A surface rich in lysine and arginine poses a chemical choice. Each of these side chains ends in a positive charge but reaches it through a stretch of hydrocarbon, so a binder can pair with the tip or lie against the stem. The site considered here, on methylated-DNA--[protein]-cysteine S-methyltransferase, mixes such residues with a phenylalanine, a proline and exposed backbone. All structures here are predicted, and every outcome rests on a modelled interface score, with nothing measured.

Target sequence: MTQFQQLCYQTLKNKVPAGTVITYGGLAKLIGNPKAFRAVGSAMNKNPFAPAIPCHRVVKSNGDLGGFAYDISLKIKRLQAEGVSVENGKIVNFQSICL

Starting design, a 77-residue minibinder: QSLEEAKDRIYSLLEQLVDEGGSDEMDKMVDKIEEIVEETENAEELIEILEEVEETEGLSPIEKARMFLELLKQMQQ

Predicted structure:
């Protein structure tokens, strides 16, 4: 596991609480590497520590959940358990709950 | 605006373009854009280019990326 991956996972765990979401670019900014939004996506896809490392809280900049359908039902279930509403693959009230 | 703020705005635009129109071609353009932006130390030029791209209507995500790259290349000359 790379230092970049460790930084992504630790920052996500420590800075993005239940009931909120962050974009891939938002997490890249938090770790001090704002250009790395695509690499953050790769780190989320490789996360072996779900749900302790809450990759389900990382979403697209337009409020879409993400493009990988096989993870979508679990991602939705975890967000809903944390009080985040999802309709038609989108975060409800995205602007108010995105960090 | 500081250079870091200018670059942050650009990376936010690039994230939007990838989310709206991602492809191998888009990824290659974003790579080239990032290379030029990282080497640039003039925030005002970056902001001028960013604003021109943002103000141009009717462009698809790939067309916006292409316009941004072309303007950045002109800046380097």
């Amino acid at each position: 596991m790379t230092q970049f991956q460790q930084l992504c996972y630790q920052t996500l765990k420590n800075k993005v609480p239940a009931g909120t979401v962050i974009t891939y670019g938002g997490l890249a900014k938090l770790i001090g590497n704002p250009k790395a939004f695509r690499a953050v996506g790769s780190a989320m896809n490789k996360n072996p520590f779900a749900p302790a490392i809450p990759c389900h809280r990382v979403v697209k900049s337009n409020g879409d959940l993400g493009g990988f359908a096989y993870d979508i039902s679990l991602k939705i279930k975890r967000l809903q358990a944390e009080g985040v509403s999802v309709e038609n693959g989108k975060i409800v009230n995205f602007q108010s709950i995105c960090l | 605006q500081s250079l870091e703020e200018a670059k942050d705005r650009i990376y936010s635009l690039l994230e939007q373009l990838v989310d709206e129109g991602g492809s191998d071609e888009m990824d290659k353009m974003v790579d080239k854009i990032e290379e030029i932006v990282e080497e640039t130390e003039n925030a005002e030029e970056l902001i001028e280019i960013l604003e021109e791209v943002e103000e141009t209507e009717g462009l698809s995500p790939i067309e916006k990326a292409r316009m941004f790259l072309e303007l950045l290349k002109q800046m380097q000359q």

The binder faces the site with its first two helices. Each candidate is made from the incumbent, the best design so far, and compared with it.

The first candidate changes Glu34 to Ile in binder helix 2, where the glutamate forms a salt bridge with target Arg38. The result is far superior by the score and becomes the incumbent. Ile34 gives up the bridge and rests against target Lys35. Binder Asp27 and Asp31 already pair with Arg38, so a third acid may add less than a nonpolar contact does.

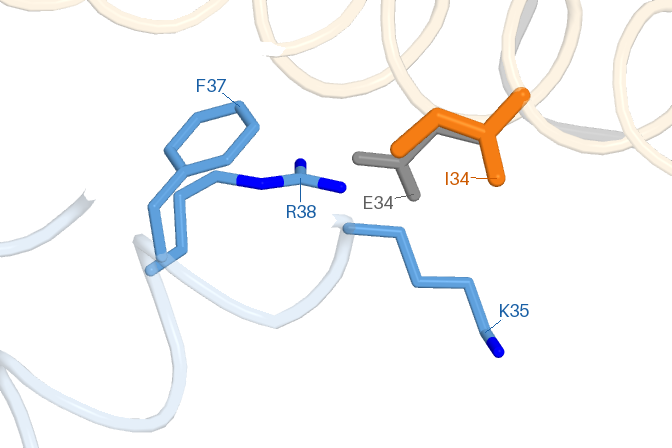
Glu34 to Ile beside target Lys35, Phe37 and Arg38, with the old side chain in gray, the new one in orange and target residues in blue. The close-ups each come from a single predicted structure, whose polar contacts are dashed; the description keeps to bonds found in a majority of the models.

In binder helix 1, Leu14 lies against target Phe37, and the next change is Leu14 to Ala. By the score this is far inferior. Ala14 still reaches the ring and binder Ile34 now meets it too, but binder Val30 loses target Arg38. A methyl group probably fills too little of the space between the binder's helices and the ring.

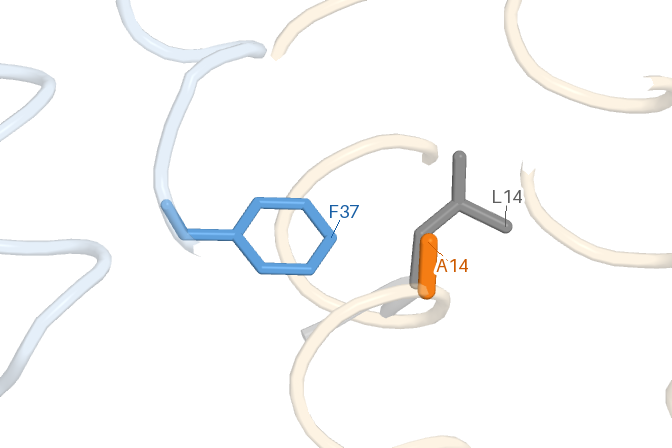
Leu14 to Ala next to target Phe37.

Gln16 to Thr alters a helix 1 residue that only grazes target Ser61. The score is essentially level, and the incumbent stays. Threonine makes the same marginal contact, which suggests that little depends on this side chain.

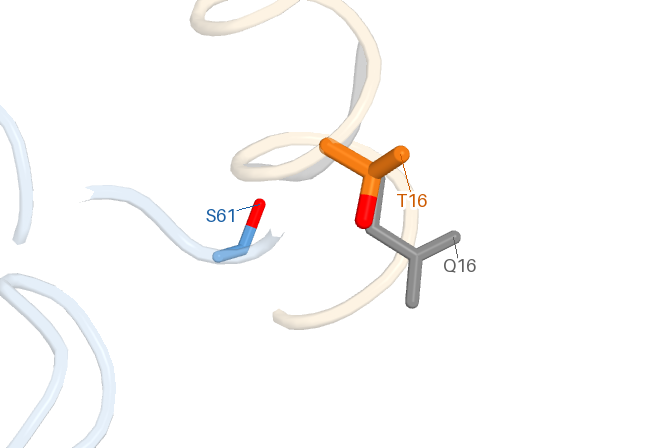
Gln16 to Thr near target Ser61.

Ile34 to Gln puts an amide where the binder's isoleucine leans on target Lys35. This candidate is inferior by the score, although Gln34 forms hydrogen bonds to the target's Lys35 backbone and to Arg38. Polar groups must shed water to make such bonds, and here the exchange seems to pay less than the isoleucine contact.

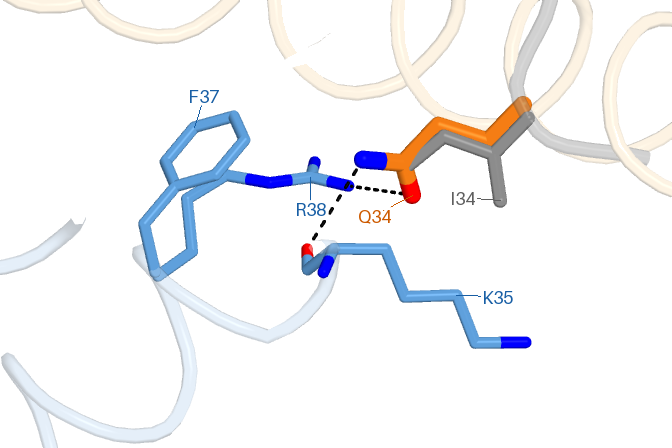
Ile34 to Gln among target Lys35, Phe37 and Arg38.

Three binder changes come together: Ile34 to Asp, Glu35 to Asp and Phe68 to Leu. Of the old residues only Ile34 has a steady target contact, with Lys35. The combination proves inferior by the score. Asp34 touches that lysine and forms a salt bridge with it, while the other two remain out of contact. The loss fits a preference for isoleucine over polar residues at 34, though the other changes could contribute.

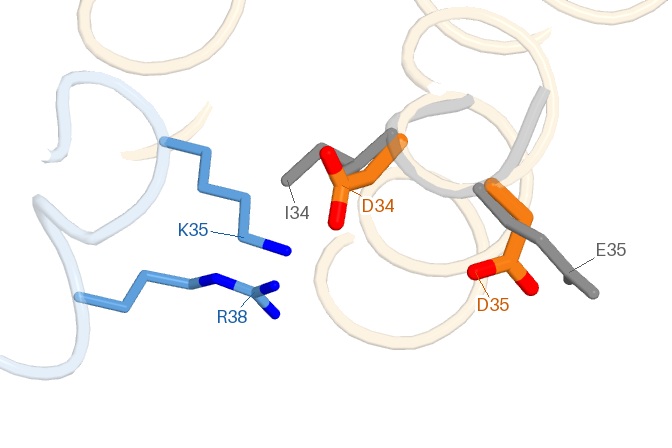
Ile34 to Asp and Glu35 to Asp, with target Lys35 and Arg38.

The next candidate combines Tyr11 to Phe with Glu15 to Trp in helix 1. Tyr11 covers target Pro34 and Lys35, while Glu15 hydrogen-bonds to the backbone of target Gly25 and touches Phe37 and Ser61. The pair is far inferior by the score, and the model cannot place the binder reliably. Losing the tyrosine hydroxyl or forcing an indole into the glutamate's place could each be responsible.

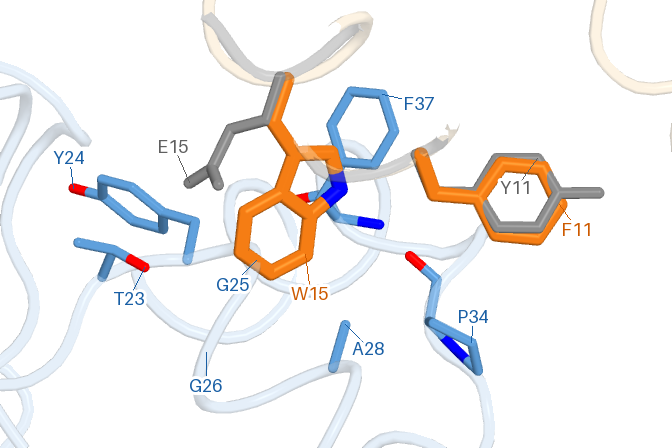
Tyr11 to Phe and Glu15 to Trp, overlaid on the earlier pose near target Gly25, Pro34 and Phe37.

Glu38 to Gly removes the helix 2 side chain that lies along target Lys35. The score marks this as far inferior. Gly38 has no lasting target contact, and although binder Ile34 gains Phe37, binder Asp27 and Val30 both lose target Arg38. Glycine offers no side chain and favors helices poorly, so it may unsettle this whole stretch of the interface.

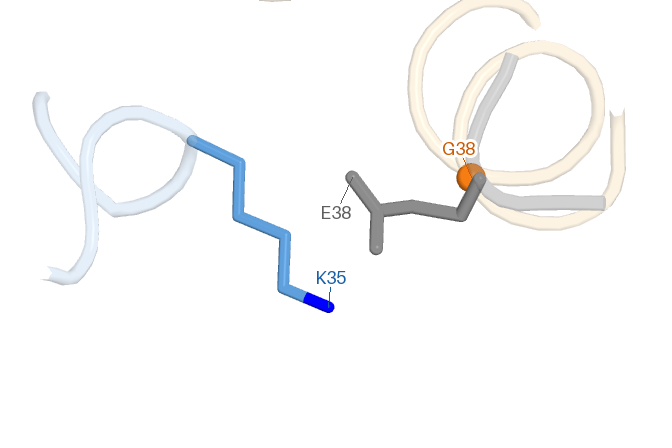
Glu38 to Gly beside target Lys35.

Asp31 to Ile and Glu38 to Ser are tried together, replacing the binder's salt bridge from position 31 to target Arg38 and its contact from position 38 to target Lys35. This candidate is far inferior by the score, with no dependable binding geometry. Removing two acids that face a positive surface is a plausible cause, but their shares cannot be separated.

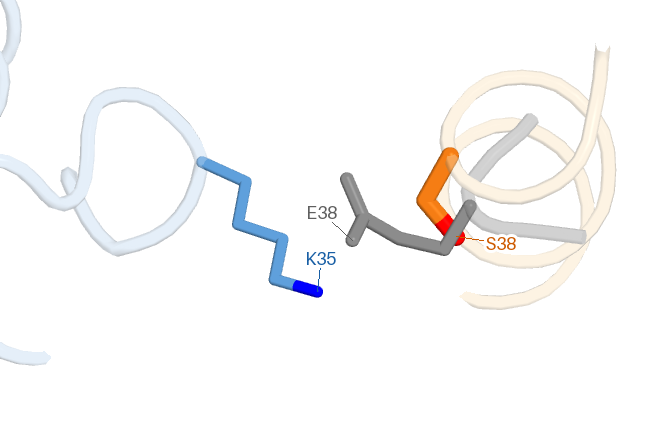
Glu38 to Ser beside target Lys35.

Asp8 to Thr in helix 1 is paired with Val30 to Leu in helix 2. The aspartate touches target Pro34, and the valine touches target Arg38. By the score the pair is superior, and both changes enter the incumbent. Thr8 meets target Lys29 instead, and Leu30 reaches Phe37 as well as Arg38. The longer leucine may extend the nonpolar cover around the ring, though either change could supply the gain.

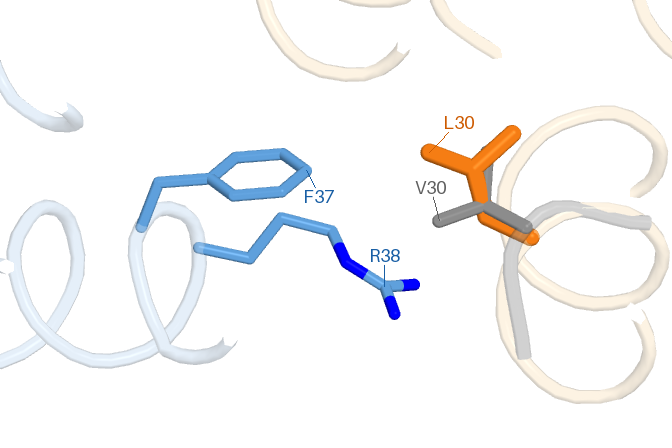
Val30 to Leu with target Phe37 and Arg38.

Next come Tyr11 to Gln, at the binder's contact with target Pro34 and Lys35, and Glu38 to Asp, at another of its contacts with Lys35. The outcome is far inferior by the score, and the predicted placement becomes uncertain. Glutamine lacks a flat ring to lay against proline and aspartate has a shorter reach than glutamate, so both sides of this patch may suffer.

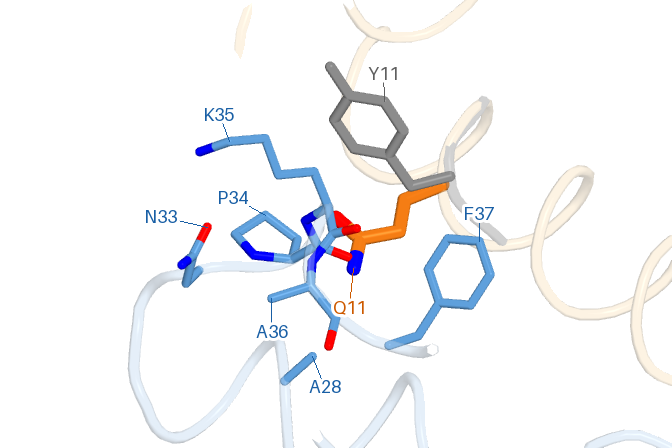
Tyr11 to Gln, overlaid on the earlier pose near target Pro34, Lys35 and Phe37.

Asp31 to Ser and Ile34 to Leu alter helix 2, where Asp31 pairs with target Arg38 and Ile34 rests on target Lys35. The score puts this candidate far below the incumbent, and no trustworthy complex emerges. Both candidates that remove Asp31 have fared this way, which points toward its salt bridge, but leucine may also fit position 34 less well than isoleucine.

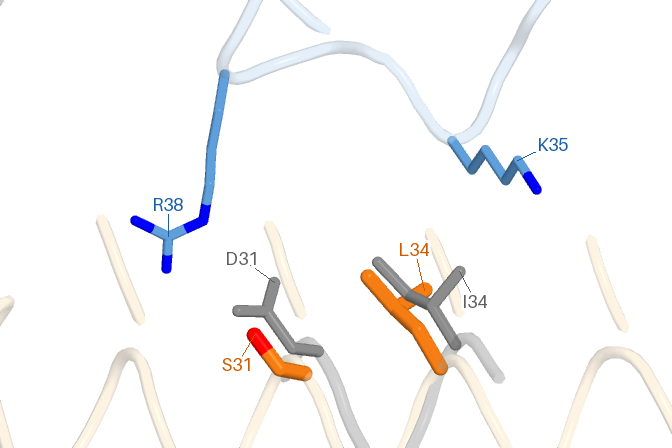
Asp31 to Ser and Ile34 to Leu, with target Lys35 and Arg38.

Helix 1 takes three changes: Thr8 to Val, Glu15 to Gln and Asp19 to Glu. On the target, Thr8 touches Lys29, Glu15 meets the Gly25 backbone, Phe37 and Ser61, and Asp19 touches Lys60 and hydrogen-bonds to both the backbone and side chain of Ser61. Together they are far inferior by the score. Val8 moves to target Pro34, Gln15 keeps Gly25 and Phe37 but loses Ser61, and Glu19 retains the aspartate's bonds. Binder Ser12 loses its bond to Lys29, and Leu30 loses both its partners. These conservative changes may together alter how the binder sits.

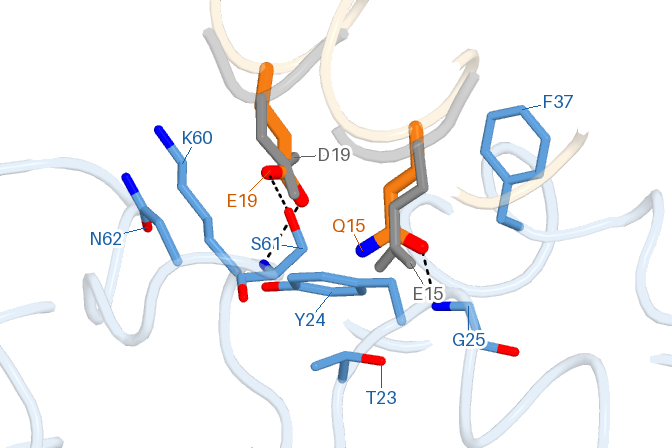
Glu15 to Gln and Asp19 to Glu, with target Gly25, Phe37, Lys60 and Ser61.

Glu38 to Asp is now made alone, shortening the binder side chain that lies along target Lys35. It is inferior by the score, even though Asp38 forms a salt bridge with that lysine. Contact along the longer glutamate seems to count for more than the charge pair. The loss is smaller than when Tyr11 to Gln accompanied it, which implicates the tyrosine change in that earlier result.

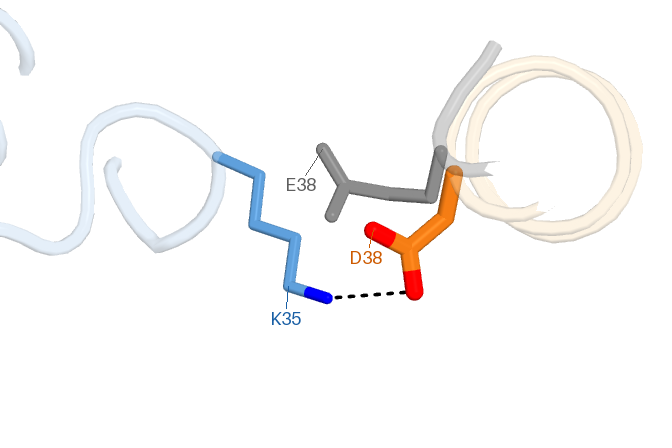
Glu38 to Asp beside target Lys35.

Leu14 to Ala is tried on the incumbent that carries Thr8 and Leu30, again at the binder's contact with target Phe37. The score finds it inferior. Ala14 still touches the ring, but Leu30 loses both Phe37 and target Arg38. In both backgrounds, shrinking residue 14 costs residue 30 its contact, suggesting that Leu14 helps position helix 2.

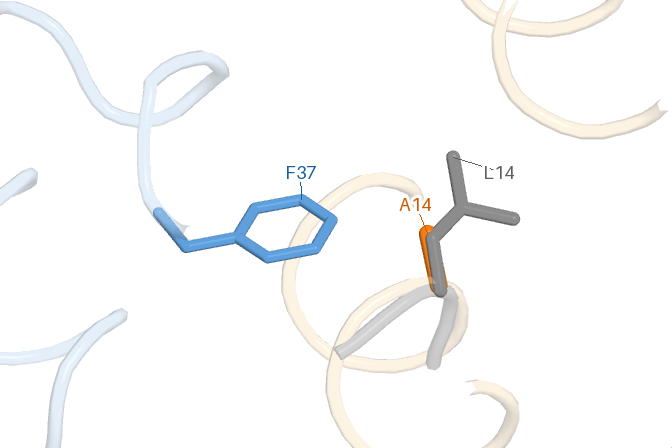
Leu14 to Ala with target Phe37.

Another candidate brings Ser12 to Asp, Val18 to Tyr and Gly22 to Asp. In the incumbent, Ser12 hydrogen-bonds to target Lys29, Val18 only brushes target Phe37, and Gly22 sits in a loop without steady target contact. This set is superior by the score, and all three changes are carried forward. Asp12 forms a salt bridge with Lys29, Tyr18 lies against target Phe37 and Arg38, and Asp22 stays out of contact. The charge pair and the broad ring are both plausible contributors, but neither is tested alone.

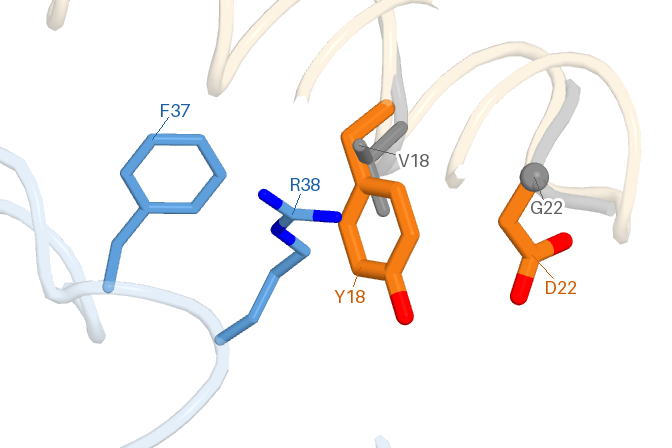
Val18 to Tyr and Gly22 to Asp, with target Phe37 and Arg38.

Thr40 to Ser removes a methyl group from a binder loop residue that has no stable contact with the target. By the score it is far inferior, and the model no longer settles on a convincing complex. The contacts do not explain this result.

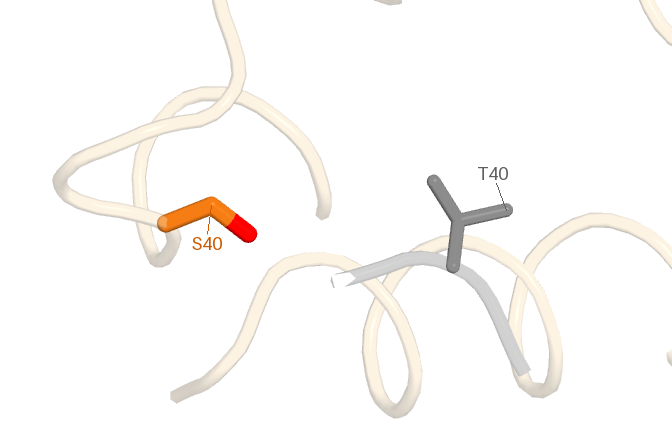
Thr40 to Ser overlaid on the earlier pose, with no target residue close enough to draw.

Glu15 to Phe replaces the binder acid that bonds to the target's Gly25 backbone and touches Phe37 and Ser61. The candidate is far inferior by the score. The binder shifts, and Phe15 contacts target Tyr24, Phe37, Gly41, Lys60 and Phe68. Binder Tyr11 gains Phe37, Asp12 gains Ser61 and Asp19 forms a salt bridge with Lys60, but Thr8 and Asp12 leave Lys29, and Tyr18 leaves Phe37. The ring cannot make the backbone hydrogen bond, and accommodating it apparently costs more than its new contacts return.

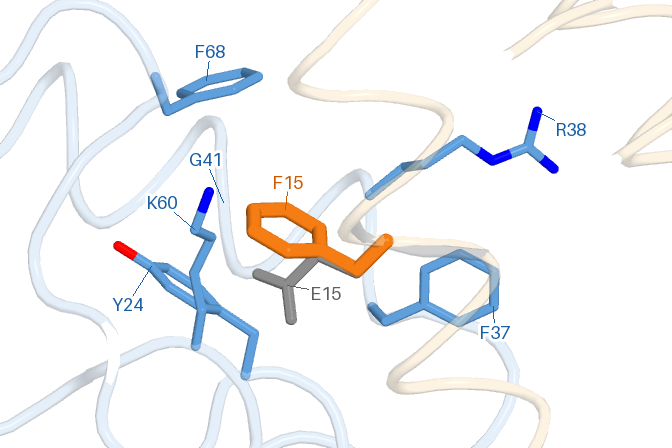
Glu15 to Phe near target Tyr24, Phe37, Gly41, Lys60 and Phe68, with the old binder overlaid on the new pose.

Glu15 to Asp comes with Gln16 to Leu, changing the binder's link to target Gly25, Phe37 and Ser61 along with a neighbor that skims Ser61. The score rates the pair far inferior. Asp15 keeps the Gly25 bond and the Phe37 contact but loses Ser61, Leu16 remains marginal, and binder Asp12 adds close contact with target Lys29. Since position 16 tolerated threonine, the shorter acid is the likelier cause, although leucine is not cleared.

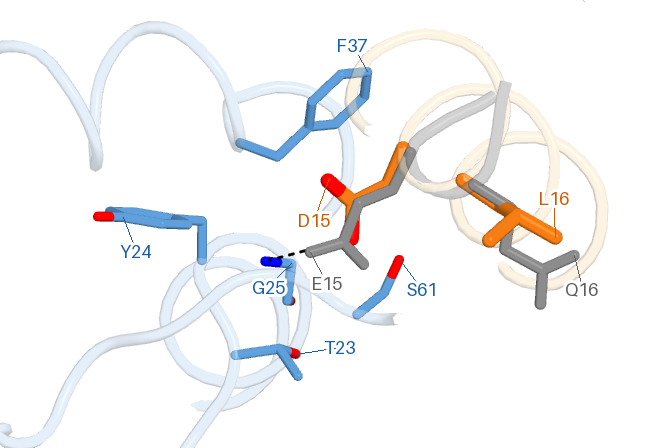
Glu15 to Asp and Gln16 to Leu, with target Gly25, Phe37 and Ser61.

The best design overall carries Asp8 to Thr, Ser12 to Asp, Val18 to Tyr, Gly22 to Asp, Val30 to Leu and Glu34 to Ile. It is far superior to the start by the score, and its interface is predicted with confidence.

Final sequence: QSLEEAKTRIYDLLEQLYDEGDSDEMDKMLDKIIEIVEETENAEELIEILEEVEETEGLSPIEKARMFLELLKQMQQ

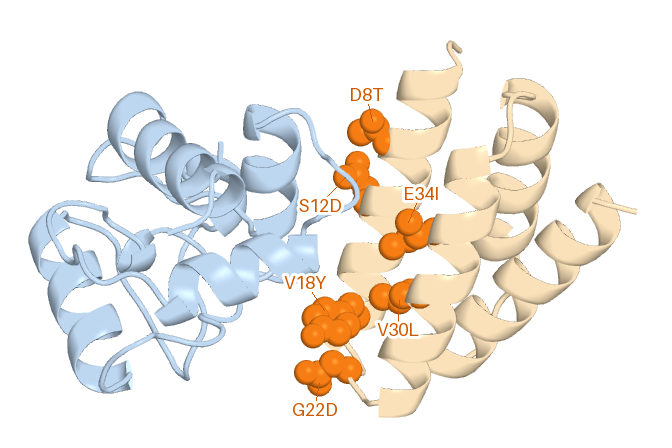
The final complex, with the target in pale blue, the binder in pale orange and side chains that differ from the start as orange spheres.

The predictions favor substantial nonpolar cover for target Phe37, supplied by binder Leu14, Tyr18 and Leu30, though only Leu14 is tested alone. Around target Pro34 and Lys35 they favor side chains that lie along the surface: an aromatic Tyr11, isoleucine over the polar residues tried at 34, and a full-length Glu38. Acids complete the modelled interface, with binder Asp12 at target Lys29, Asp27 and Asp31 at target Arg38, and Asp19 at target Lys60 and Ser61. Binder Glu15 spans target Gly25, Phe37 and Ser61, and every candidate replacing it, whether with a ring, an amide or a shorter acid, is far inferior, though most carry other changes.

The predictions argue against shrinking binder positions 14 or 38, putting a bulky ring at 15, removing Asp31, or assuming that a residue outside the interface, such as Thr40, is free to change. On this target, an added salt bridge or hydrogen bond is not expected to help if it costs a well-fitted contact along a side chain.